Biochemist: A proline flanked by basic residues marks this site on an ArsR-family DNA-binding transcriptional regulator from Bacteroidota.

The target sequence is: MDVFQAIADPTRRQIISLLANASLPVNAVAHNFDMTRPAISKHLRILTKCGLVTIRKEGRERYCTVVLSQLAAIGHWVIQYQHFWTDVPDPAAYRRPTYKRRKDDQ

The starting antibody Fv is: VH: QITLKESGPTLVKPTQTLTLTCTFSGFSLSDSGVVASWIRQPPGKALEWLASIYESGDKYNNPSLKSRLTVTKDTSKNQVVLTMTNMDPVDTATYYCARYQYNDDGDYDETVWGQGTLVTVSS VL: DIQMTQSPSSLSTSVGDRVTITCRASQGISDDLAWYQQKPGKAPKLLIYAASKLASGVASRFSGSGSGTDFTFTISSLQPEDVATYFCQQLLSYPLTFGQGTKLEIK

Modelled complex:
């Protein structure tokens, strides 16, 4: 499973966001969700196998750490199209439309 | 061989506290991946999960029962205890304990239930 | 809370027939679903775990399939000893929840 497939799941994206703030024990990750511990462990195993998370034993705890540099492939893919959702014009894209969220739909 | 035995009163009066004990044999409550659970089934109705306690001591209660539930374990006796306060006739049910086991893949690949004990709540 | 809707509520069929029971989850549960058999007066018994994996010691006529929200339990060739109530349980999130059960009879 590659990094794109790994982050397609909303739970795995939420796990990455949680771990971006701090390394946490596996049990602490589970407590941040209404999920069973084995259900969270399945997601952590997927993230570990693709290299987005590492797990290390520190004393009696198993700590999860996100490897944010592994998101670089996703970032490189996304940045090709950033001119469609930013106000910064691409010099080569003068004829391309820009997209903005509607302001008065409140 | 893994066996589970529920024990406790079979008749309880309204407002009283129910205490049920599940005694486990053939494994330790401290074994990795073990989750002890309480489930009930009112006559003619669906199964309802009540509480779970992990080998670590982490526990979860069904929020529909608010603070009425307490689950504890005694590893030295290989027992898990459910306490349920303020019993009402609607709590009449067969109460089961169950041992869930999850593996390194995160799958619950072995689950063993006790035979259950019918608890009747009436005056 | 994740609700499990099981159908049918009861089923009567003949020995040797193929039996199909479904469970639907109110939201995605991946493959975190178990199927149980409960014979009258007996404790529930695990048949299928992780939606499709056969539990140890369980006859191969039992199978499960599905992922996400729609799950199917199948008995390929019904045997007399299969008279029981069958139910699913989701194991993704608390509170853990069960299907209402399917009472299976032979005739």
């Amino acid at each position: 499973m590659d990094v794109f497939q790994a982050i397609a799941d909303p739970t795995r994206r939420q796990i990455i966001s949680l771990l971006a703030n701090a390394s946490l024990p596996v049990n602490a990750v589970a407590h941040n969700f209404d999920m069973t511990r084995p259900a969270i462990s399945k997601h952590l195993r997927i993230l570990t196998k693709c290299g987005l998370v590492t797990i290390r034993k520190e004393g009696r705890e198993r700590y999860c750490t996100v490897v944010l540099s592994q998101l670089a492939a996703i970032g490189h893919w996304v940045i090709q199209y950033q001119h469609f959702w930013t106000d910064v014009p691409d010099p080569a894209a003068y004829r391309r439309p820009t997209y903005k969220r509607r302001k008065d739909d409140q | 061989q893994i066996t589970l035995k529920e024990s406790g009163p079979t008749l309880v009066k309204p407002t009283q506290t129910l205490t049920l004990t599940c005694t486990f044999s053939g494994f330790s409550l401290s074994d990795s991946g073990v989750v002890a659970s309480w489930i009930r089934q009112p006559p003619g109705k669906a199964l309802e999960w009540l509480a779970s306690i992990y080998e670590s001591g982490d526990k979860y209660n069904n929020p529909s029962l608010k603070s009425r539930l307490t689950v504890t374990k005694d590893t030295s006796k290989n027992q898990v205890v459910l306490t349920m306060t303020n019993m009402d006739p609607v709590d009449t049910a067969t109460y089961y304990c169950a041992r869930y086991q999850y593996n390194d893949d995160g799958d619950y690949d072995e689950t063993v239930w006790g035979q259950g004990t019918l608890v009747t709540v009436s005056s | 809370d994740i609700q499990m809707t099981q159908s049918p509520s009861s089923l009567s069929t003949s020995v040797g027939d193929r039996v199909t029971i479904t469970c639907r989850a109110s939201q995605g549960i991946s493959d975190d679903l178990a199927w149980y058999q409960q014979k009258p007066g007996k404790a529930p018994k695990l048949l299928i775990y992780a939606a499709s994996k056969l539990a140890s010691g369980v006859a191969s006529r039992f199978s499960g399939s599905g992922s996400g929200t729609d799950f199917t339990f199948t008995i390929s060739s019904l045997q007399p000893e299969d008279v029981a109530t069958y139910f699913c349980q989701q194991l993704l999130s608390y509170p853990l929840t069960f299907g209402q059960g399917t009472k299976l009879e032979i005739k």

Structural biologist: All structures and binding effects here are computed, not measured. Antibody residues carry HC or LC for heavy or light chain, and unprefixed residues are the target's. Numbering runs sequentially along each chain. Each candidate is built on and compared with the baseline, the best design so far.

Biochemist: Would HC Tyr102→Glu with LC Tyr94→Arg disrupt binding?

Structural biologist: Yes, severely, by prediction. HC Tyr102 rests on Pro38, while LC Tyr94 covers Met35 and Thr36 and pairs backbones with Asp34. Charges may suit these surfaces poorly, but the candidate cannot be placed reliably.

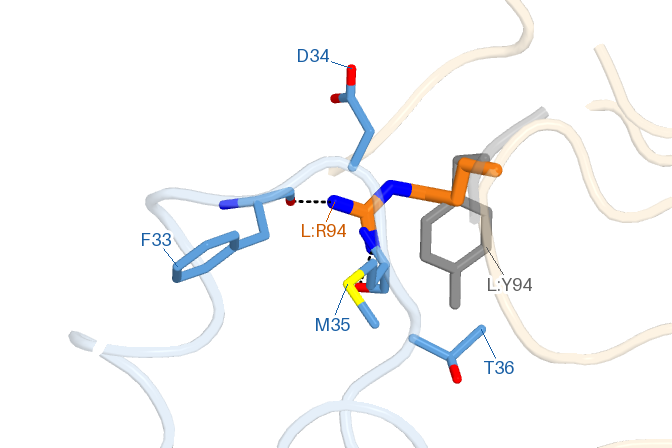
LC Tyr94→Arg near Asp34, Met35 and Thr36, with the old side chain gray, the new orange and the target blue. Dashes in these pictures mark polar contacts in a single prediction; a bond that most other predictions lack is treated as absent in the text.

Biochemist: Does HC Asp58→Leu with HC Tyr60→Asn lose or gain affinity?

Structural biologist: It loses predicted affinity. Both original residues hydrogen-bond to His31. Losing those bonds could be the reason, though the new pose is too uncertain to tell.

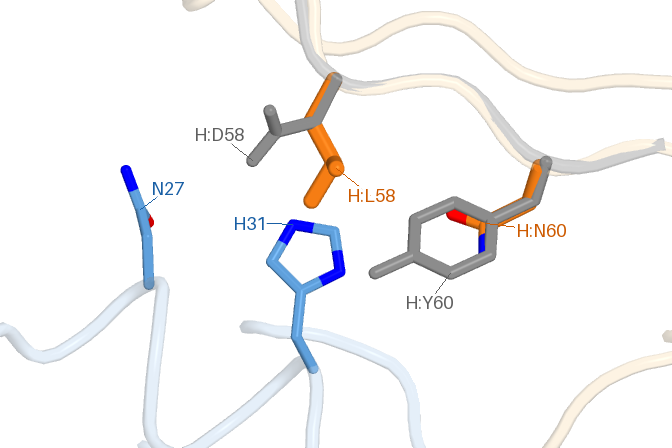
HC Asp58→Leu and HC Tyr60→Asn, overlaid on the earlier pose beside Asn27 and His31.

Biochemist: Comment on whether LC Leu91→Ile with LC Tyr94→Trp favours or disfavours binding.

Structural biologist: It disfavours binding in the model. Their backbone bonds to Thr36 and Asp34 survive, and tryptophan still covers Met35 and Thr36, so the contacts leave the loss unexplained.

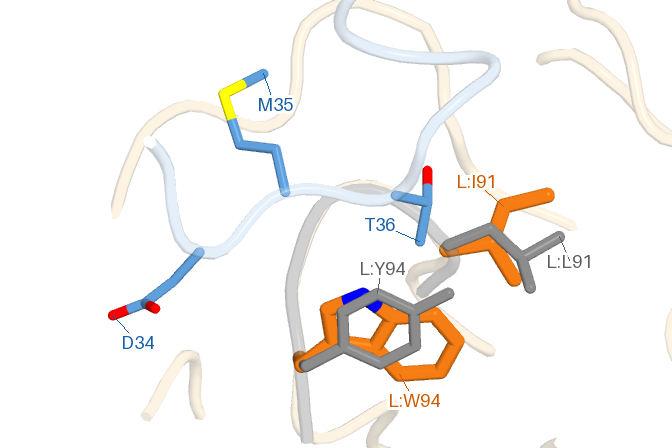
LC Leu91→Ile and LC Tyr94→Trp beside Asp34, Met35 and Thr36.

Biochemist: Would HC Gly106→Asp disrupt binding?

Structural biologist: No, it enhances predicted binding and becomes the baseline. Glycine only grazes Pro38 and Lys42. Aspartate lies against both and Ser41, makes a backbone hydrogen bond with Lys42 and forms a salt bridge with Arg45. It probably fills a gap while complementing this helix's positive charge.

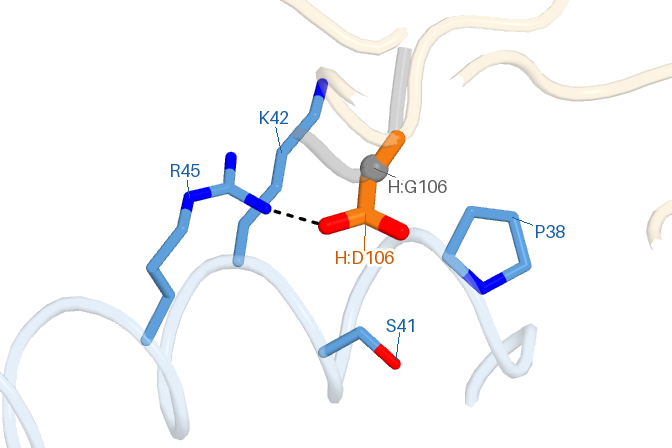
HC Gly106→Asp with Pro38, Ser41, Lys42 and Arg45.

Biochemist: Is affinity lost or gained with HC Tyr102→Ser and HC Asp105→Ile?

Structural biologist: Much predicted affinity is lost. Serine trades Pro38 packing for a hydrogen bond to Ser41, and isoleucine gives up a backbone bond with Arg45. The antibody shifts, and HC Asp106 loses Pro38 and Lys42, which new contacts elsewhere apparently cannot repay.

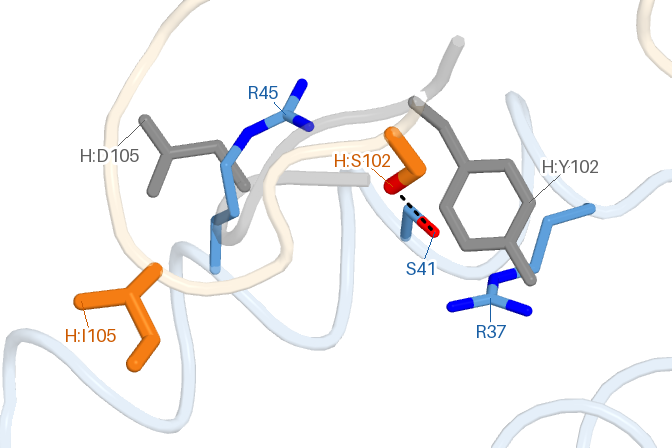
HC Tyr102→Ser and HC Asp105→Ile near Arg37, Ser41 and Arg45, with the old binder overlaid on the new pose.

Biochemist: Does HC Asp106→Gly with LC Leu91→Gln favour or disfavour binding?

Structural biologist: It disfavours modelled binding. Glutamine keeps the backbone bond to Thr36, whereas glycine surrenders the packing along the helix and the Arg45 salt bridge. Since that undoes the earlier gain, glycine is the likelier cause.

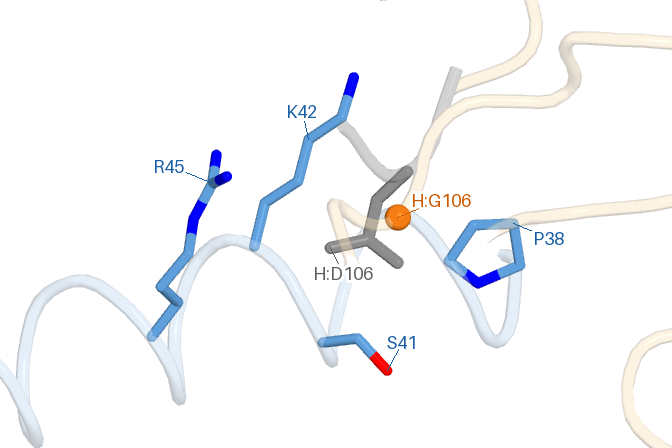
HC Asp106→Gly with Pro38, Ser41, Lys42 and Arg45.

Biochemist: Would HC Lys59→Leu with HC Asp105→Gln disrupt binding?

Structural biologist: No, predicted binding looks undisturbed, and the baseline stays. Leucine loses a glancing contact with His31. Glutamine only brushes Lys42 and Arg45, without the backbone bond to the latter, so that bond seems dispensable.

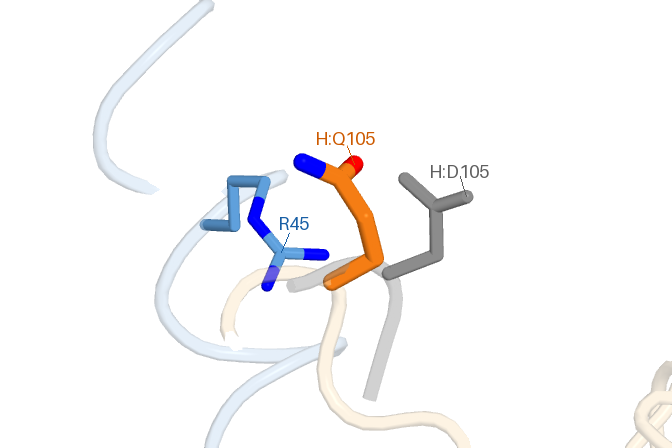
HC Asp105→Gln beside Arg45.

Biochemist: Tell me whether HC Tyr102→Asp with LC Leu91→Gln loses or gains affinity.

Structural biologist: It is predicted to lose affinity. Glutamine again keeps the Thr36 bond. Aspartate leaves Pro38 for salt bridges with Arg37 and Arg62 and a hydrogen bond to Ser41, but the pose moves and HC Asp106 loses Pro38 and Lys42. New charge pairs may be worth less than the contacts they displace.

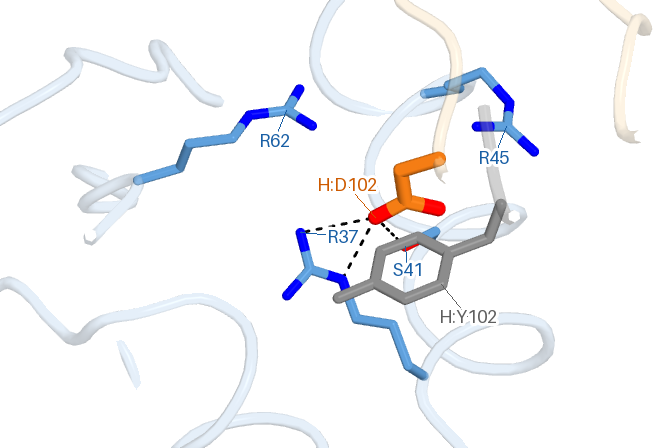
HC Tyr102→Asp near Arg37, Ser41 and Arg62, with the old binder overlaid on the new pose.

Biochemist: Is HC Asp104→Trp favourable or unfavourable for binding?

Structural biologist: Strongly unfavourable, as modelled. Aspartate hardly reaches Arg45, while tryptophan settles against Val26, Leu44, Ile55 and Arg62. Reaching that largely hydrophobic patch seems to pull the antibody out of position, again separating HC Asp106 from Pro38 and Lys42.

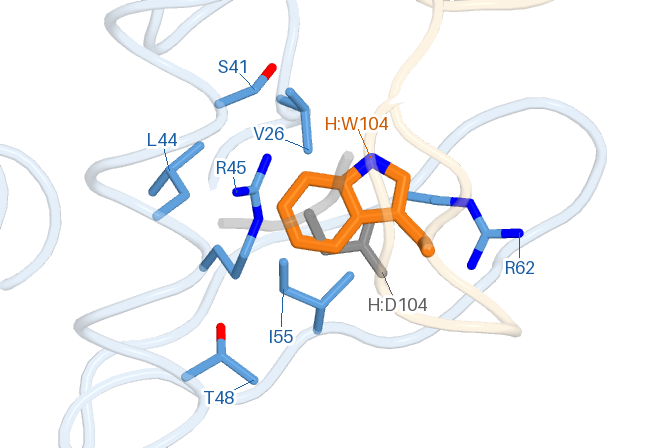
HC Asp104→Trp near Val26, Leu44, Ile55 and Arg62, with the old binder overlaid on the new pose.

Biochemist: Would LC Asp32→Tyr disrupt binding?

Structural biologist: No, computed binding is about the same, and the baseline keeps aspartate. A salt bridge with Lys42 gives way to packing against Ala39 and Lys42, perhaps an even exchange.

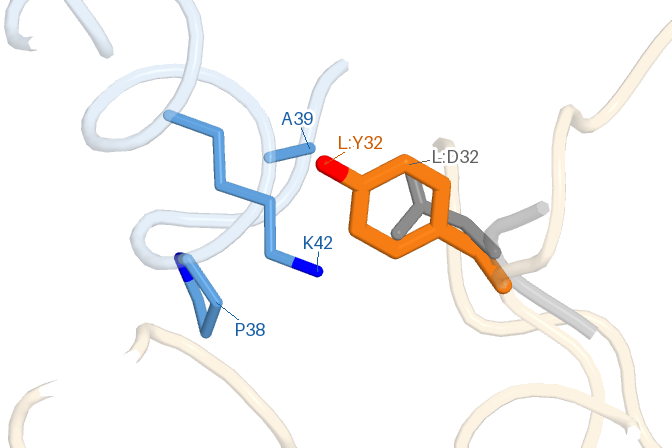
LC Asp32→Tyr with Pro38, Ala39 and Lys42.

Biochemist: Does HC Asp58→Glu lose or gain affinity?

Structural biologist: It loses affinity in the prediction. In this baseline, aspartate touches and hydrogen-bonds to Asn27. Glutamate, one carbon longer, pairs with Arg37 instead. The charge is unchanged, so reach probably matters.

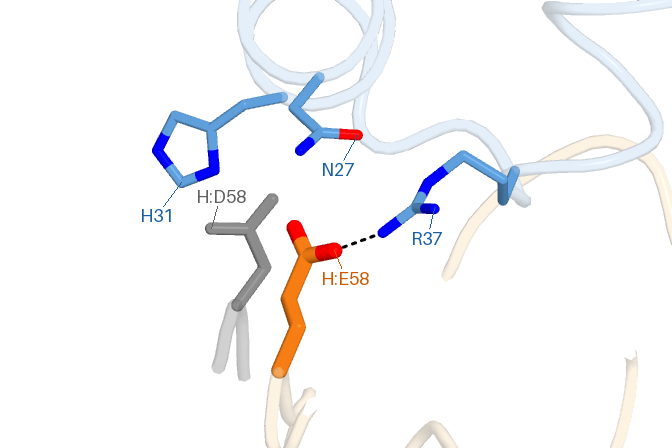
HC Asp58→Glu with Asn27, His31 and Arg37.

Biochemist: Comment on whether HC Tyr108→Phe with LC Leu92→Tyr favours or disfavours binding.

Structural biologist: It favours predicted binding, and both mutations enter the baseline. Phenylalanine keeps the Pro38 contact and adds Thr36. LC Tyr92 retains leucine's Met35 packing and backbone pairing with Thr36, adds packing against Ala39 and His43, and hydrogen-bonds to Thr11 and His43. A ring with a polar tip plausibly suits that mixed surface, though neither mutation is tested alone.

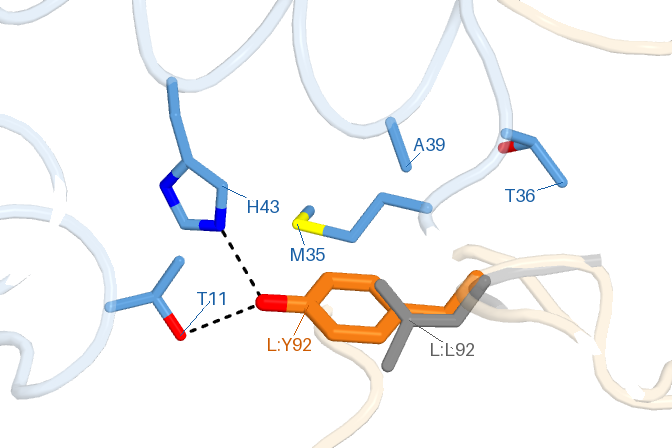
LC Leu92→Tyr with Thr11, Met35, Thr36, Ala39 and His43.

Biochemist: Would HC Tyr102→Leu with LC Ser30→Asp disrupt binding?

Structural biologist: No, modelled binding improves, and both carry forward. Leucine keeps tyrosine's Pro38 packing and adds Arg37. LC Ser30 has no lasting contact, and aspartate only skims Lys42 and His43, though its charge may help. Elsewhere, HC Glu55 switches from Arg37 to Arg60, HC Ser56 switches from Arg37 to Asn27, and HC Tyr60 loses its His31 hydrogen bond. The credit cannot be divided.

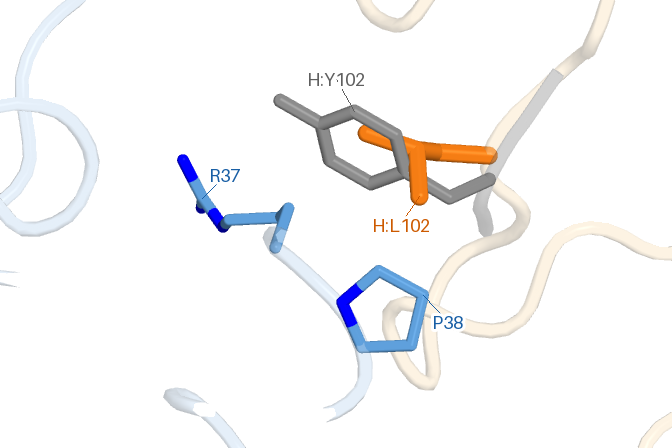
HC Tyr102→Leu near Arg37 and Pro38, with the old binder overlaid on the new pose.

Biochemist: Does affinity fall or rise with HC Tyr54→Trp and HC Asp106→Trp?

Structural biologist: It is expected to fall. HC Asp106 now forms a salt bridge with Arg37 and a hydrogen bond to Ser41, while HC Tyr54 bonds to the Arg37 backbone. Both tryptophans lie against Arg37 but make none of those bonds, suggesting that bulk is a poor substitute.

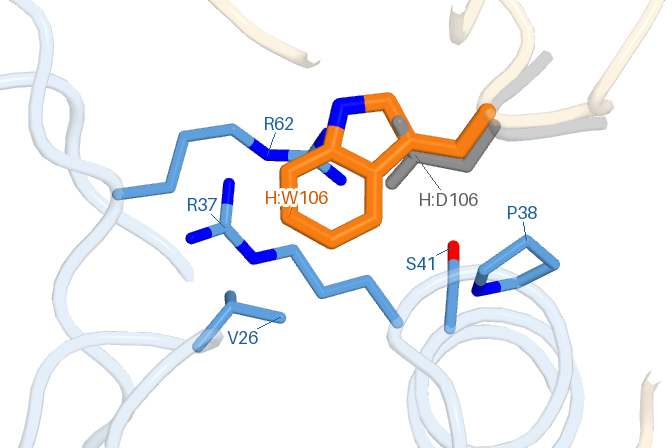
HC Asp106→Trp with Val26, Arg37 and Ser41.

Biochemist: Does HC Asp106→Gly alone favour or disfavour binding?

Structural biologist: It disfavours predicted binding. Glycine scarcely meets Arg37 and Pro38, the bonds to Arg37 and Ser41 vanish, and bonds to Arg60 go too. Aspartate may therefore also steady the wider interface.

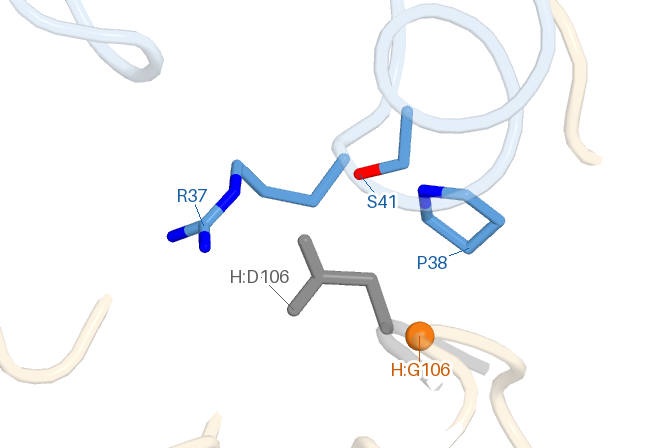
HC Asp106→Gly with Arg37, Pro38 and Ser41.

Biochemist: Would HC Asp106→Gly with LC Asp32→Phe disrupt binding?

Structural biologist: Yes, predicted binding drops sharply. Glycine again loses Arg37 and Ser41, while phenylalanine touches Pro38, Ala39 and Lys42 without the Lys42 salt bridge. This is worse than glycine alone. Since tyrosine is tolerated there in an earlier baseline, the cost may depend on the surrounding residues or the missing hydroxyl.

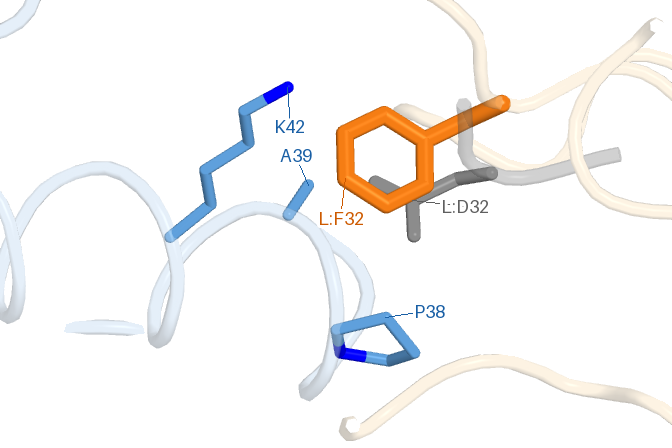
LC Asp32→Phe with Pro38, Ala39 and Lys42.

Biochemist: Which design comes out best?

Structural biologist: The one combining HC Tyr102→Leu, HC Gly106→Asp, HC Tyr108→Phe, LC Ser30→Asp and LC Leu92→Tyr. It is predicted to bind far better than the start, with a confidently modelled interface.

Its sequence is: VH: QITLKESGPTLVKPTQTLTLTCTFSGFSLSDSGVVASWIRQPPGKALEWLASIYESGDKYNNPSLKSRLTVTKDTSKNQVVLTMTNMDPVDTATYYCARYQLNDDDDFDETVWGQGTLVTVSS VL: DIQMTQSPSSLSTSVGDRVTITCRASQGIDDDLAWYQQKPGKAPKLLIYAASKLASGVASRFSGSGSGTDFTFTISSLQPEDVATYFCQQLYSYPLTFGQGTKLEIK

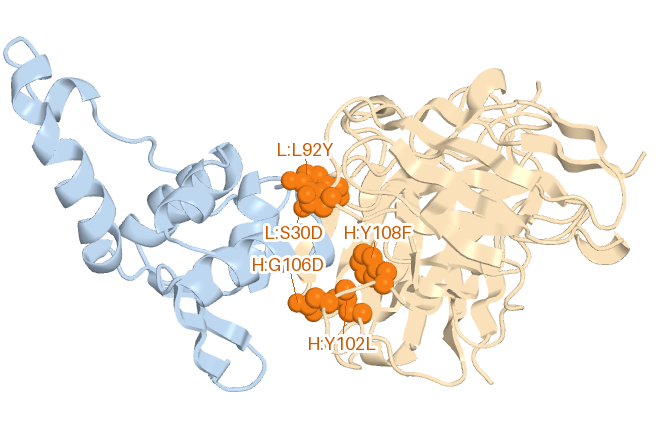
The whole final complex, with the target pale blue, the binder pale orange and side chains that differ from the start as orange spheres.

Biochemist: What does this target want from a binder?

Structural biologist: The predictions favour nonpolar packing over Pro38, surrounded by acids that meet the basic residues. HC Leu102 and HC Phe108 cover the proline. HC Asp106, the best-supported single gain, engages Arg37 and Ser41. HC Asp107, LC Asp31 and LC Asp32 converge on Lys42, and HC Glu55 pairs with Arg60. Tyrosines suit the flanks: LC Tyr92 and LC Tyr94 cover Met35 while pairing with the neighbouring target backbone, and HC Tyr54 holds Arg37.

The predictions disfavour candidates with small polar or acidic residues at HC 102, glycine at HC 106, a longer acid at HC 58, or tryptophan at the positions tried, although several of those mutations appear only in pairs. Extra contacts seem a poor bargain when they pull the heavy-chain loop off the helix around Pro38.